Student: What is the target, and where does the antibody sit on it?

Tutor: It is the UPF0111 protein PH0637 from Pyrococcus horikoshii. The binder, an antibody Fv, is modelled against a patch of helices and loops rich in acidic side chains. Every structure and effect on binding described here comes from computation, not from experiment.

Student: These are the starting sequences, each numbered sequentially along its own chain.

Target: MIKMQVWKKLFAKSPFKPLIRHAEVVVQTVETLEKALDSWARGDYENMKEYAKKVDDLEDIADKIKSELRDSITSKLLMPVQRTDILEYLHMQDKIADAAEDTAKWLLIKRNLDSIPNDIKDIILKMGKESIKAAKLVYEAIKQLDNVLESGFAEKEIKKEYKIIKQIEEVESKIDGLDSKLMEIVFTSELDWKDGLYILNIARTLSNISDKAKDTAERIRVLMNK

Starting design: VH: QVQLVQSGAEVKKPGASVKVSCETSGYTFTDYGISWVRQAPGHGLEWMGWISASNKWYNYAQKLQGRVTMTTDTSTSTAYMELRSLRSDDTAVYYCARTSYKASDYVRFDYWGQGTLVTVSS VL: DIQMTQSPSSVSASVGDRVTITCRASYQISDSLAWFQHKPGKAPKLLIYKASTLESGVPSRFSGSGSGTDFTLTISSLQPEDFATYYCQQYNYYPFTFGQGTRLEIK

Which residues meet at the outset?

Tutor: In VH, Trp57 and Asn59 of CDR-H2 reach the target's loops, the first at Gly43 and Asp44, the second at Asp114. In CDR-H3, Tyr101, Ala103 and Tyr106 rest against target Arg42, Leu125 and Asn118, respectively. VL covers target Asp114, Pro117, Asn118, Asp119, Asp122 and Glu190.

Student: Would a mutant with VH Ser104Asn and VL Phe96Tyr bind better or worse than the starting design?

Tutor: Better, by prediction, and both mutations are carried forward. VL Phe96 in CDR-L3 only grazes target Asn118, whereas tyrosine, with its added hydroxyl, hydrogen-bonds to it. VH 104 in CDR-H3 trades a faint contact with target Asp122 for one with Lys129. The new bond is a plausible cause, but the two mutations' effects cannot be separated.

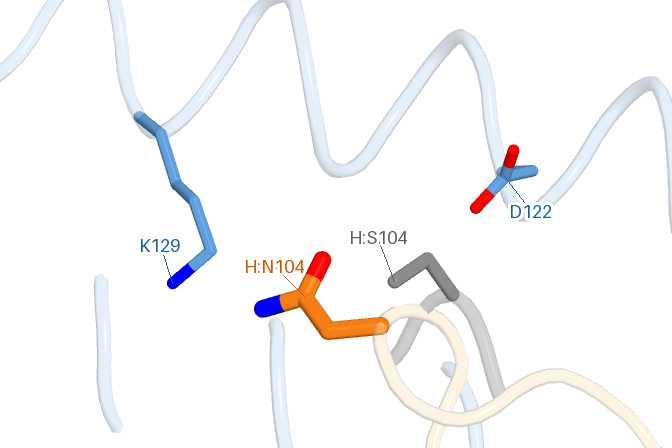
VH Ser104Asn near target Asp122 and Lys129, with the old side chain gray, the new one orange and target residues blue. Each close-up shows one of several predicted models, with close polar atoms joined by dashes; the text goes by what most predictions agree on, which may be fewer bonds.

Student: If VL Tyr96Gln went into that design, would the complex be more or less stable?

Tutor: Far less stable, the prediction says, so tyrosine stays. Tyrosine bonds to target Asn118, but the glutamine mutant cannot be placed on the target with confidence, leaving no contacts to compare. Since phenylalanine also supports a defined interface, the aromatic ring may be what matters.

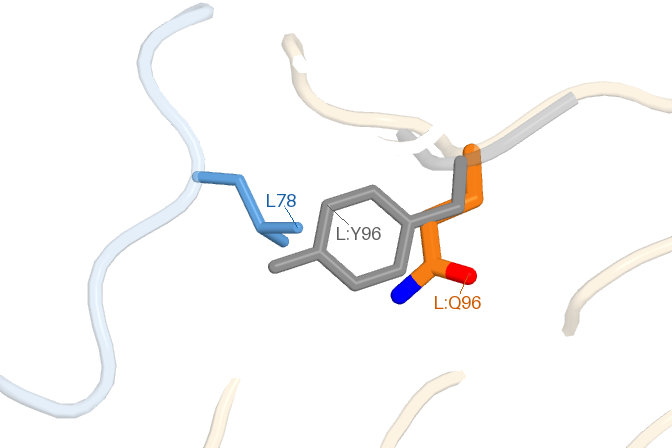
VL Tyr96Gln, with the previous binder laid onto the new pose and target Leu78 drawn.

Student: Does VL Tyr93Arg tend to improve or spoil binding?

Tutor: It is predicted to spoil it badly and is dropped. VL Tyr93 in CDR-L3 lies against target Pro117, a common pairing of an aromatic face with a proline ring. A flexible, charged arginine may be a poor substitute, though this mutant's placement is too uncertain to show what it does.

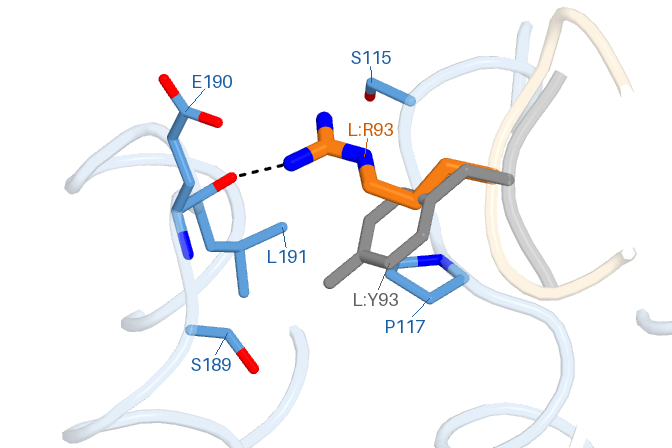
VL Tyr93Arg with target Ser115, Pro117, Ser189, Glu190 and Leu191.

Student: Would VL Tyr27Gln with VL Ser32Tyr bind better or worse than the best design so far?

Tutor: Better in the model, and both CDR-L1 mutations are kept. VL Ser32 hardly reaches target Asp119, while the larger tyrosine lies across Asn118, Asp119 and Asp122 and hydrogen-bonds to Asp122. VL Gln27 gives up tyrosine's packing and hydrogen bond at target Glu190, retaining a light touch. VH Trp57 also gains contact with target Arg42. Filling the space at VL 32 may outweigh the loss at VL 27, but neither mutation appears alone.

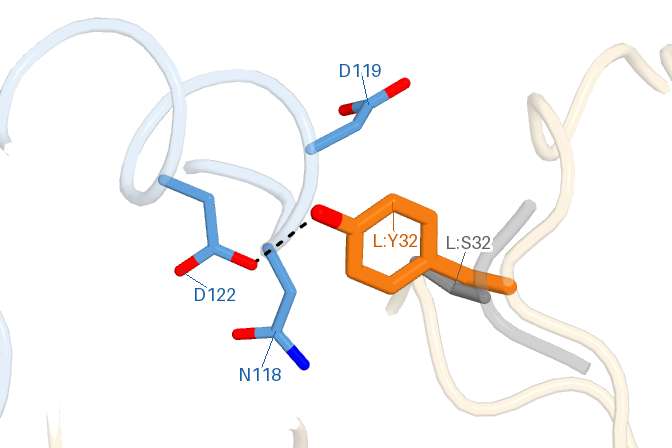
VL Ser32Tyr with target Asn118, Asp119 and Asp122.

Student: With VH Tyr106Ala, would the complex be more or less stable?

Tutor: About equally stable, as computed, so it is not adopted. In the best design so far, VH Tyr106 only brushes target Asp122, and alanine makes no lasting contact. VH Ala103 and Asn104 settle against target Ala41 and Leu125, while VH Trp57 leaves Arg42. The tyrosine seems to contribute little here.

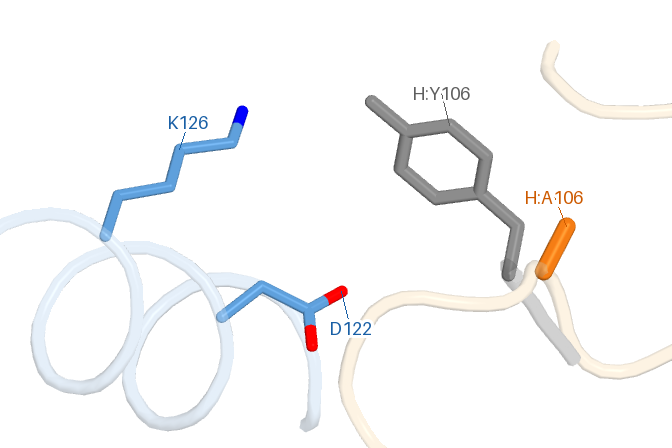
VH Tyr106Ala with target Asp122 and Lys126.

Student: Is VL Tyr94Lys likely to improve binding or spoil it?

Tutor: It seems to do neither in the prediction, and tyrosine remains. Both side chains sit against target Asp114, and lysine adds a salt bridge, while VH Trp57 loses contact with target Arg42. Pairing charges means shedding some water from each, which may cancel the benefit.

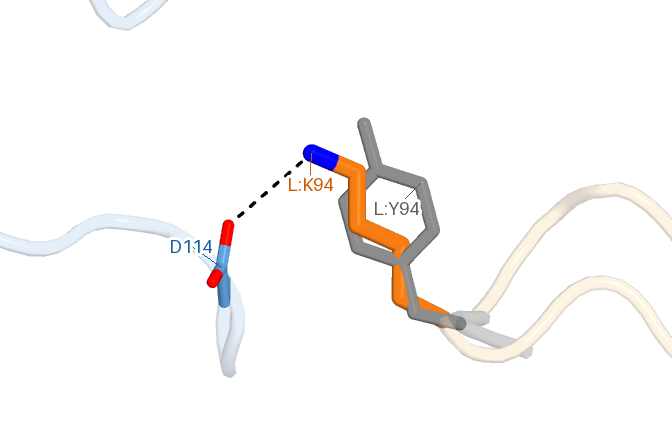
VL Tyr94Lys with target Asp114.

Student: Would the VH Tyr106Asn mutant bind better or worse?

Tutor: Neither; its predicted binding is about the same, and it is set aside. Asparagine loses tyrosine's faint touch on target Asp122 and finds no steady partner, while VH Ala103 gains contact with target Asp38. As with alanine, there is apparently little to lose.

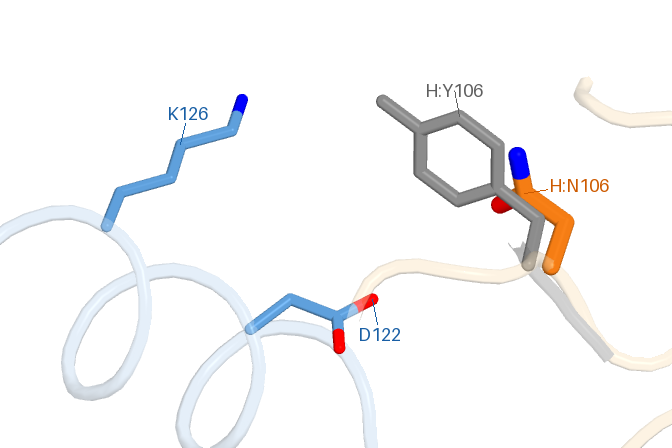
VH Tyr106Asn with target Asp122 and Lys126.

Student: If VH Tyr106Trp went in, would the complex be more or less stable?

Tutor: Slightly more stable by prediction, making this the best design so far. Where tyrosine skims target Asp122, tryptophan fits against Ala41, Asn118 and Asp122 and hydrogen-bonds to Asp122. Its broader ring, with an NH donor, probably spans a gap the smaller residues leave open. VH Trp57 loses its contact with target Arg42.

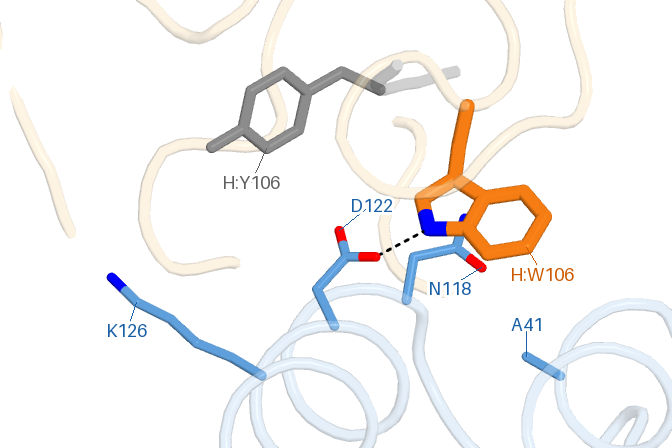
VH Tyr106Trp with target Ala41, Asn118, Asp122 and Lys126.

Student: Does VH Ala103His tend to help or harm binding?

Tutor: Neither, in the model, so alanine stays. VH Ala103 lightly touches target Asp122 and Leu125. Histidine presses against both and Ala41, and hydrogen-bonds to Asp122, while VH Trp57 regains target Arg42. However, VH Trp106 loses its bond and packing with Asp122, and a bond from the VH Asn104 backbone to that aspartate also goes. Histidine appears to take over its neighbours' partner for no net gain.

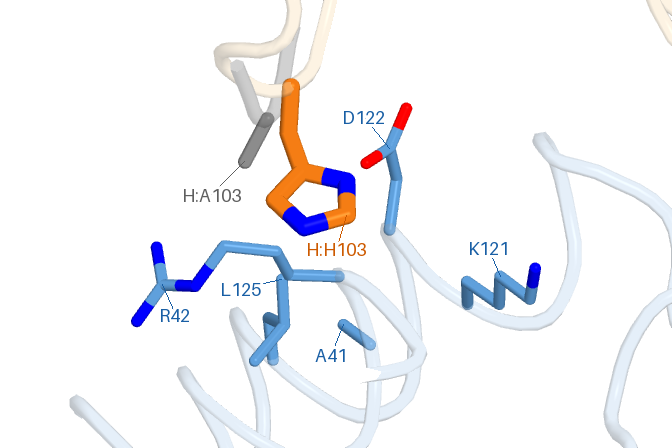
VH Ala103His with target Ala41, Arg42, Lys121, Asp122 and Leu125.

Student: Would VH Ala103Ser with VH Trp106Gln bind better or worse than the best design so far?

Tutor: About the same, as predicted, and neither is kept. Serine grazes target Asp38 instead of Asp122 and Leu125. Glutamine holds none of tryptophan's contacts, and the VH Asn104 backbone loses its bond to target Asp122. The contacts do not explain why these losses cost so little.

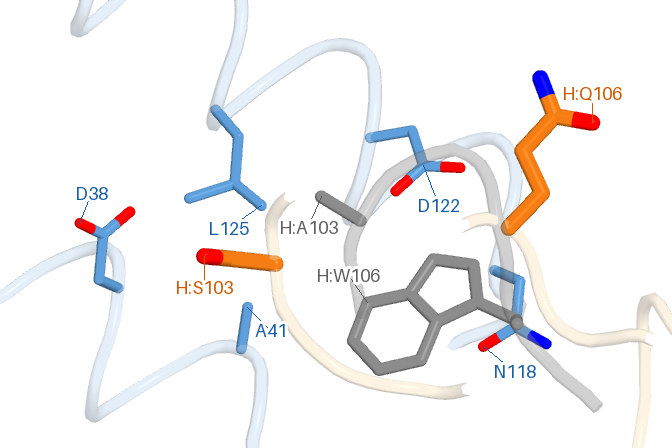
VH Trp106Gln and Ala103Ser with target Asp38, Ala41, Asn118, Asp122 and Leu125.

Student: Would VH Trp57Asn with VL Tyr94His make the complex more or less stable?

Tutor: Slightly less stable in the computation, so both are dropped. VH Asn57 replaces tryptophan's packing against target Gly43 and Asp44 with a hydrogen bond to the Gly43 backbone, which VH Asn55 also engages. VL His94 rests on target Asp114, as tyrosine does. VH Ala103 and Asn104 gain contact with target Asp38 and Leu125, but Asn104 loses its backbone bond to Asp122. That loss or the missing tryptophan surface could be responsible, and neither mutation can be singled out.

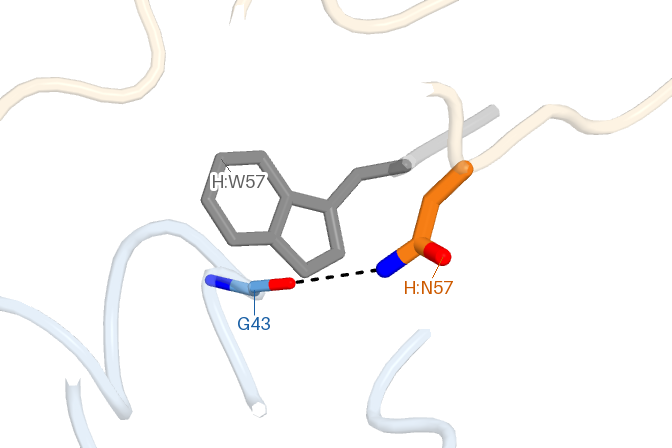
VH Trp57Asn with target Gly43, the previous binder laid onto the new pose.

Student: Do VH Trp57Lys and VH Ala103Pro together tend to improve or spoil binding?

Tutor: They are predicted to improve it, and both are carried forward. VH 57 leaves target Gly43 and Asp44 and, as lysine, forms a salt bridge with Asp114. VH Pro103 nestles against target Arg42 and Leu125, where alanine only skims Asp122 and Leu125. VH Tyr101 also gains a hydrogen bond to target Lys121. A positive charge suits the acidic loop, and proline may stiffen CDR-H3, but the credit belongs to the pair.

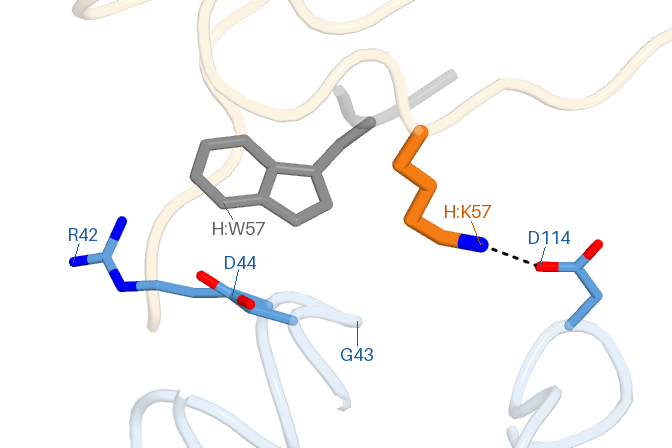
VH Trp57Lys with target Arg42, Gly43, Asp44 and Asp114.

Student: Would a mutant with VH Asn104Arg and VH Trp106Asn bind better or worse?

Tutor: Worse, by prediction, so it is rejected. VH Trp106 now lies against target Ala41, Asn118, Lys121 and Asp122 and bonds to Asp122, which asparagine scarcely reaches. VH Arg104 keeps the backbone bond to Asp122 but brings its positive charge near target Lys129. VH Tyr101 loses its bond to target Lys121. New contacts from VH Pro103 to target Ala41 and from VL Gln28 to Asp119 apparently do not compensate.

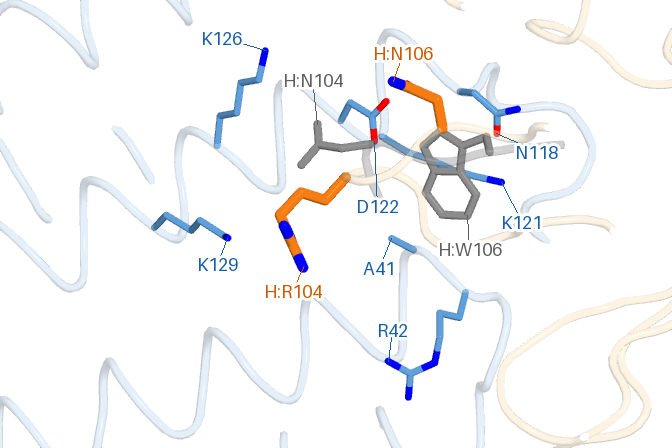
VH Trp106Asn and Asn104Arg with target Ala41, Arg42, Asn118, Lys121, Asp122, Lys126 and Lys129.

Student: With VH Asn104Arg alone, would the complex be more or less stable?

Tutor: About equally stable in the model, and asparagine stays. The backbone bond to target Asp122 survives, with arginine now near the like charge of Lys126. VH Lys57 swaps its salt bridge for a bond to the target's Gly43 backbone. VH Tyr101 and Trp106 lose their contacts with target Lys121, and Trp106 gains Arg42. Since arginine alone is tolerated, losing tryptophan probably explains the double mutant's decline, at least in that setting.

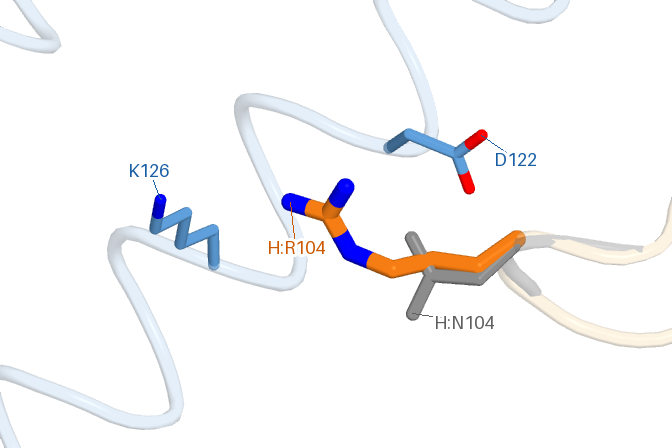
VH Asn104Arg with target Asp122 and Lys126.

Student: Which design is best overall?

Tutor: The one with VH Trp57Lys, Ala103Pro, Ser104Asn and Tyr106Trp, plus VL Tyr27Gln, Ser32Tyr and Phe96Tyr. It is predicted to bind far better than the starting design, with a confidently modelled interface.

Final design: VH: QVQLVQSGAEVKKPGASVKVSCETSGYTFTDYGISWVRQAPGHGLEWMGWISASNKKYNYAQKLQGRVTMTTDTSTSTAYMELRSLRSDDTAVYYCARTSYKPNDWVRFDYWGQGTLVTVSS VL: DIQMTQSPSSVSASVGDRVTITCRASQQISDYLAWFQHKPGKAPKLLIYKASTLESGVPSRFSGSGSGTDFTLTISSLQPEDFATYYCQQYNYYPYTFGQGTRLEIK

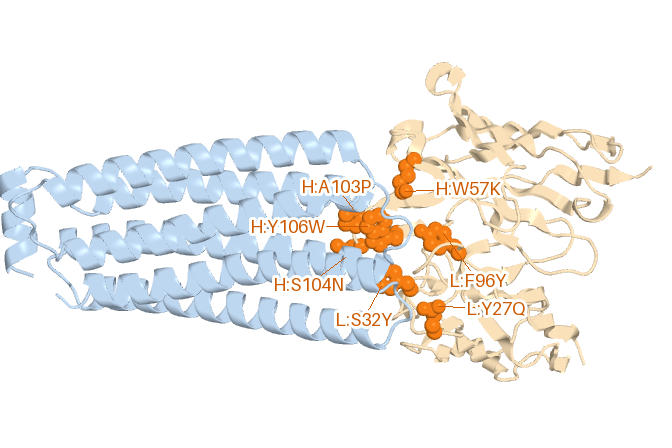
The whole final complex, with the target pale blue, the binder pale orange and side chains that differ from the start as orange spheres.

Student: What does this target want from a binder?

Tutor: The predictions favor aromatic surfaces and hydrogen-bond donors around target Pro117, Asn118, Asp119 and Asp122. VL Tyr93 covers the proline, VL Ser30, Tyr91 and Asn92 bond to Asn118 or Asp119, and VL Tyr32 and VH Trp106 bond to Asp122, though tryptophan's value varies with its neighbours. VH 104 engages Asp122 through its backbone and accepts asparagine or arginine. VH Lys57 and Pro103 are favored together, offering a positive charge to target Asp114 and a compact ring to Arg42 and Leu125.

They argue most strongly against trading the rings at VL 93 and 96 for flexible polar side chains, as in Tyr93Arg and Tyr96Gln. They also give no reward for lysine at VL 94 despite its salt bridge, or for histidine at VH 103, which appears to compete for an aspartate the binder already holds.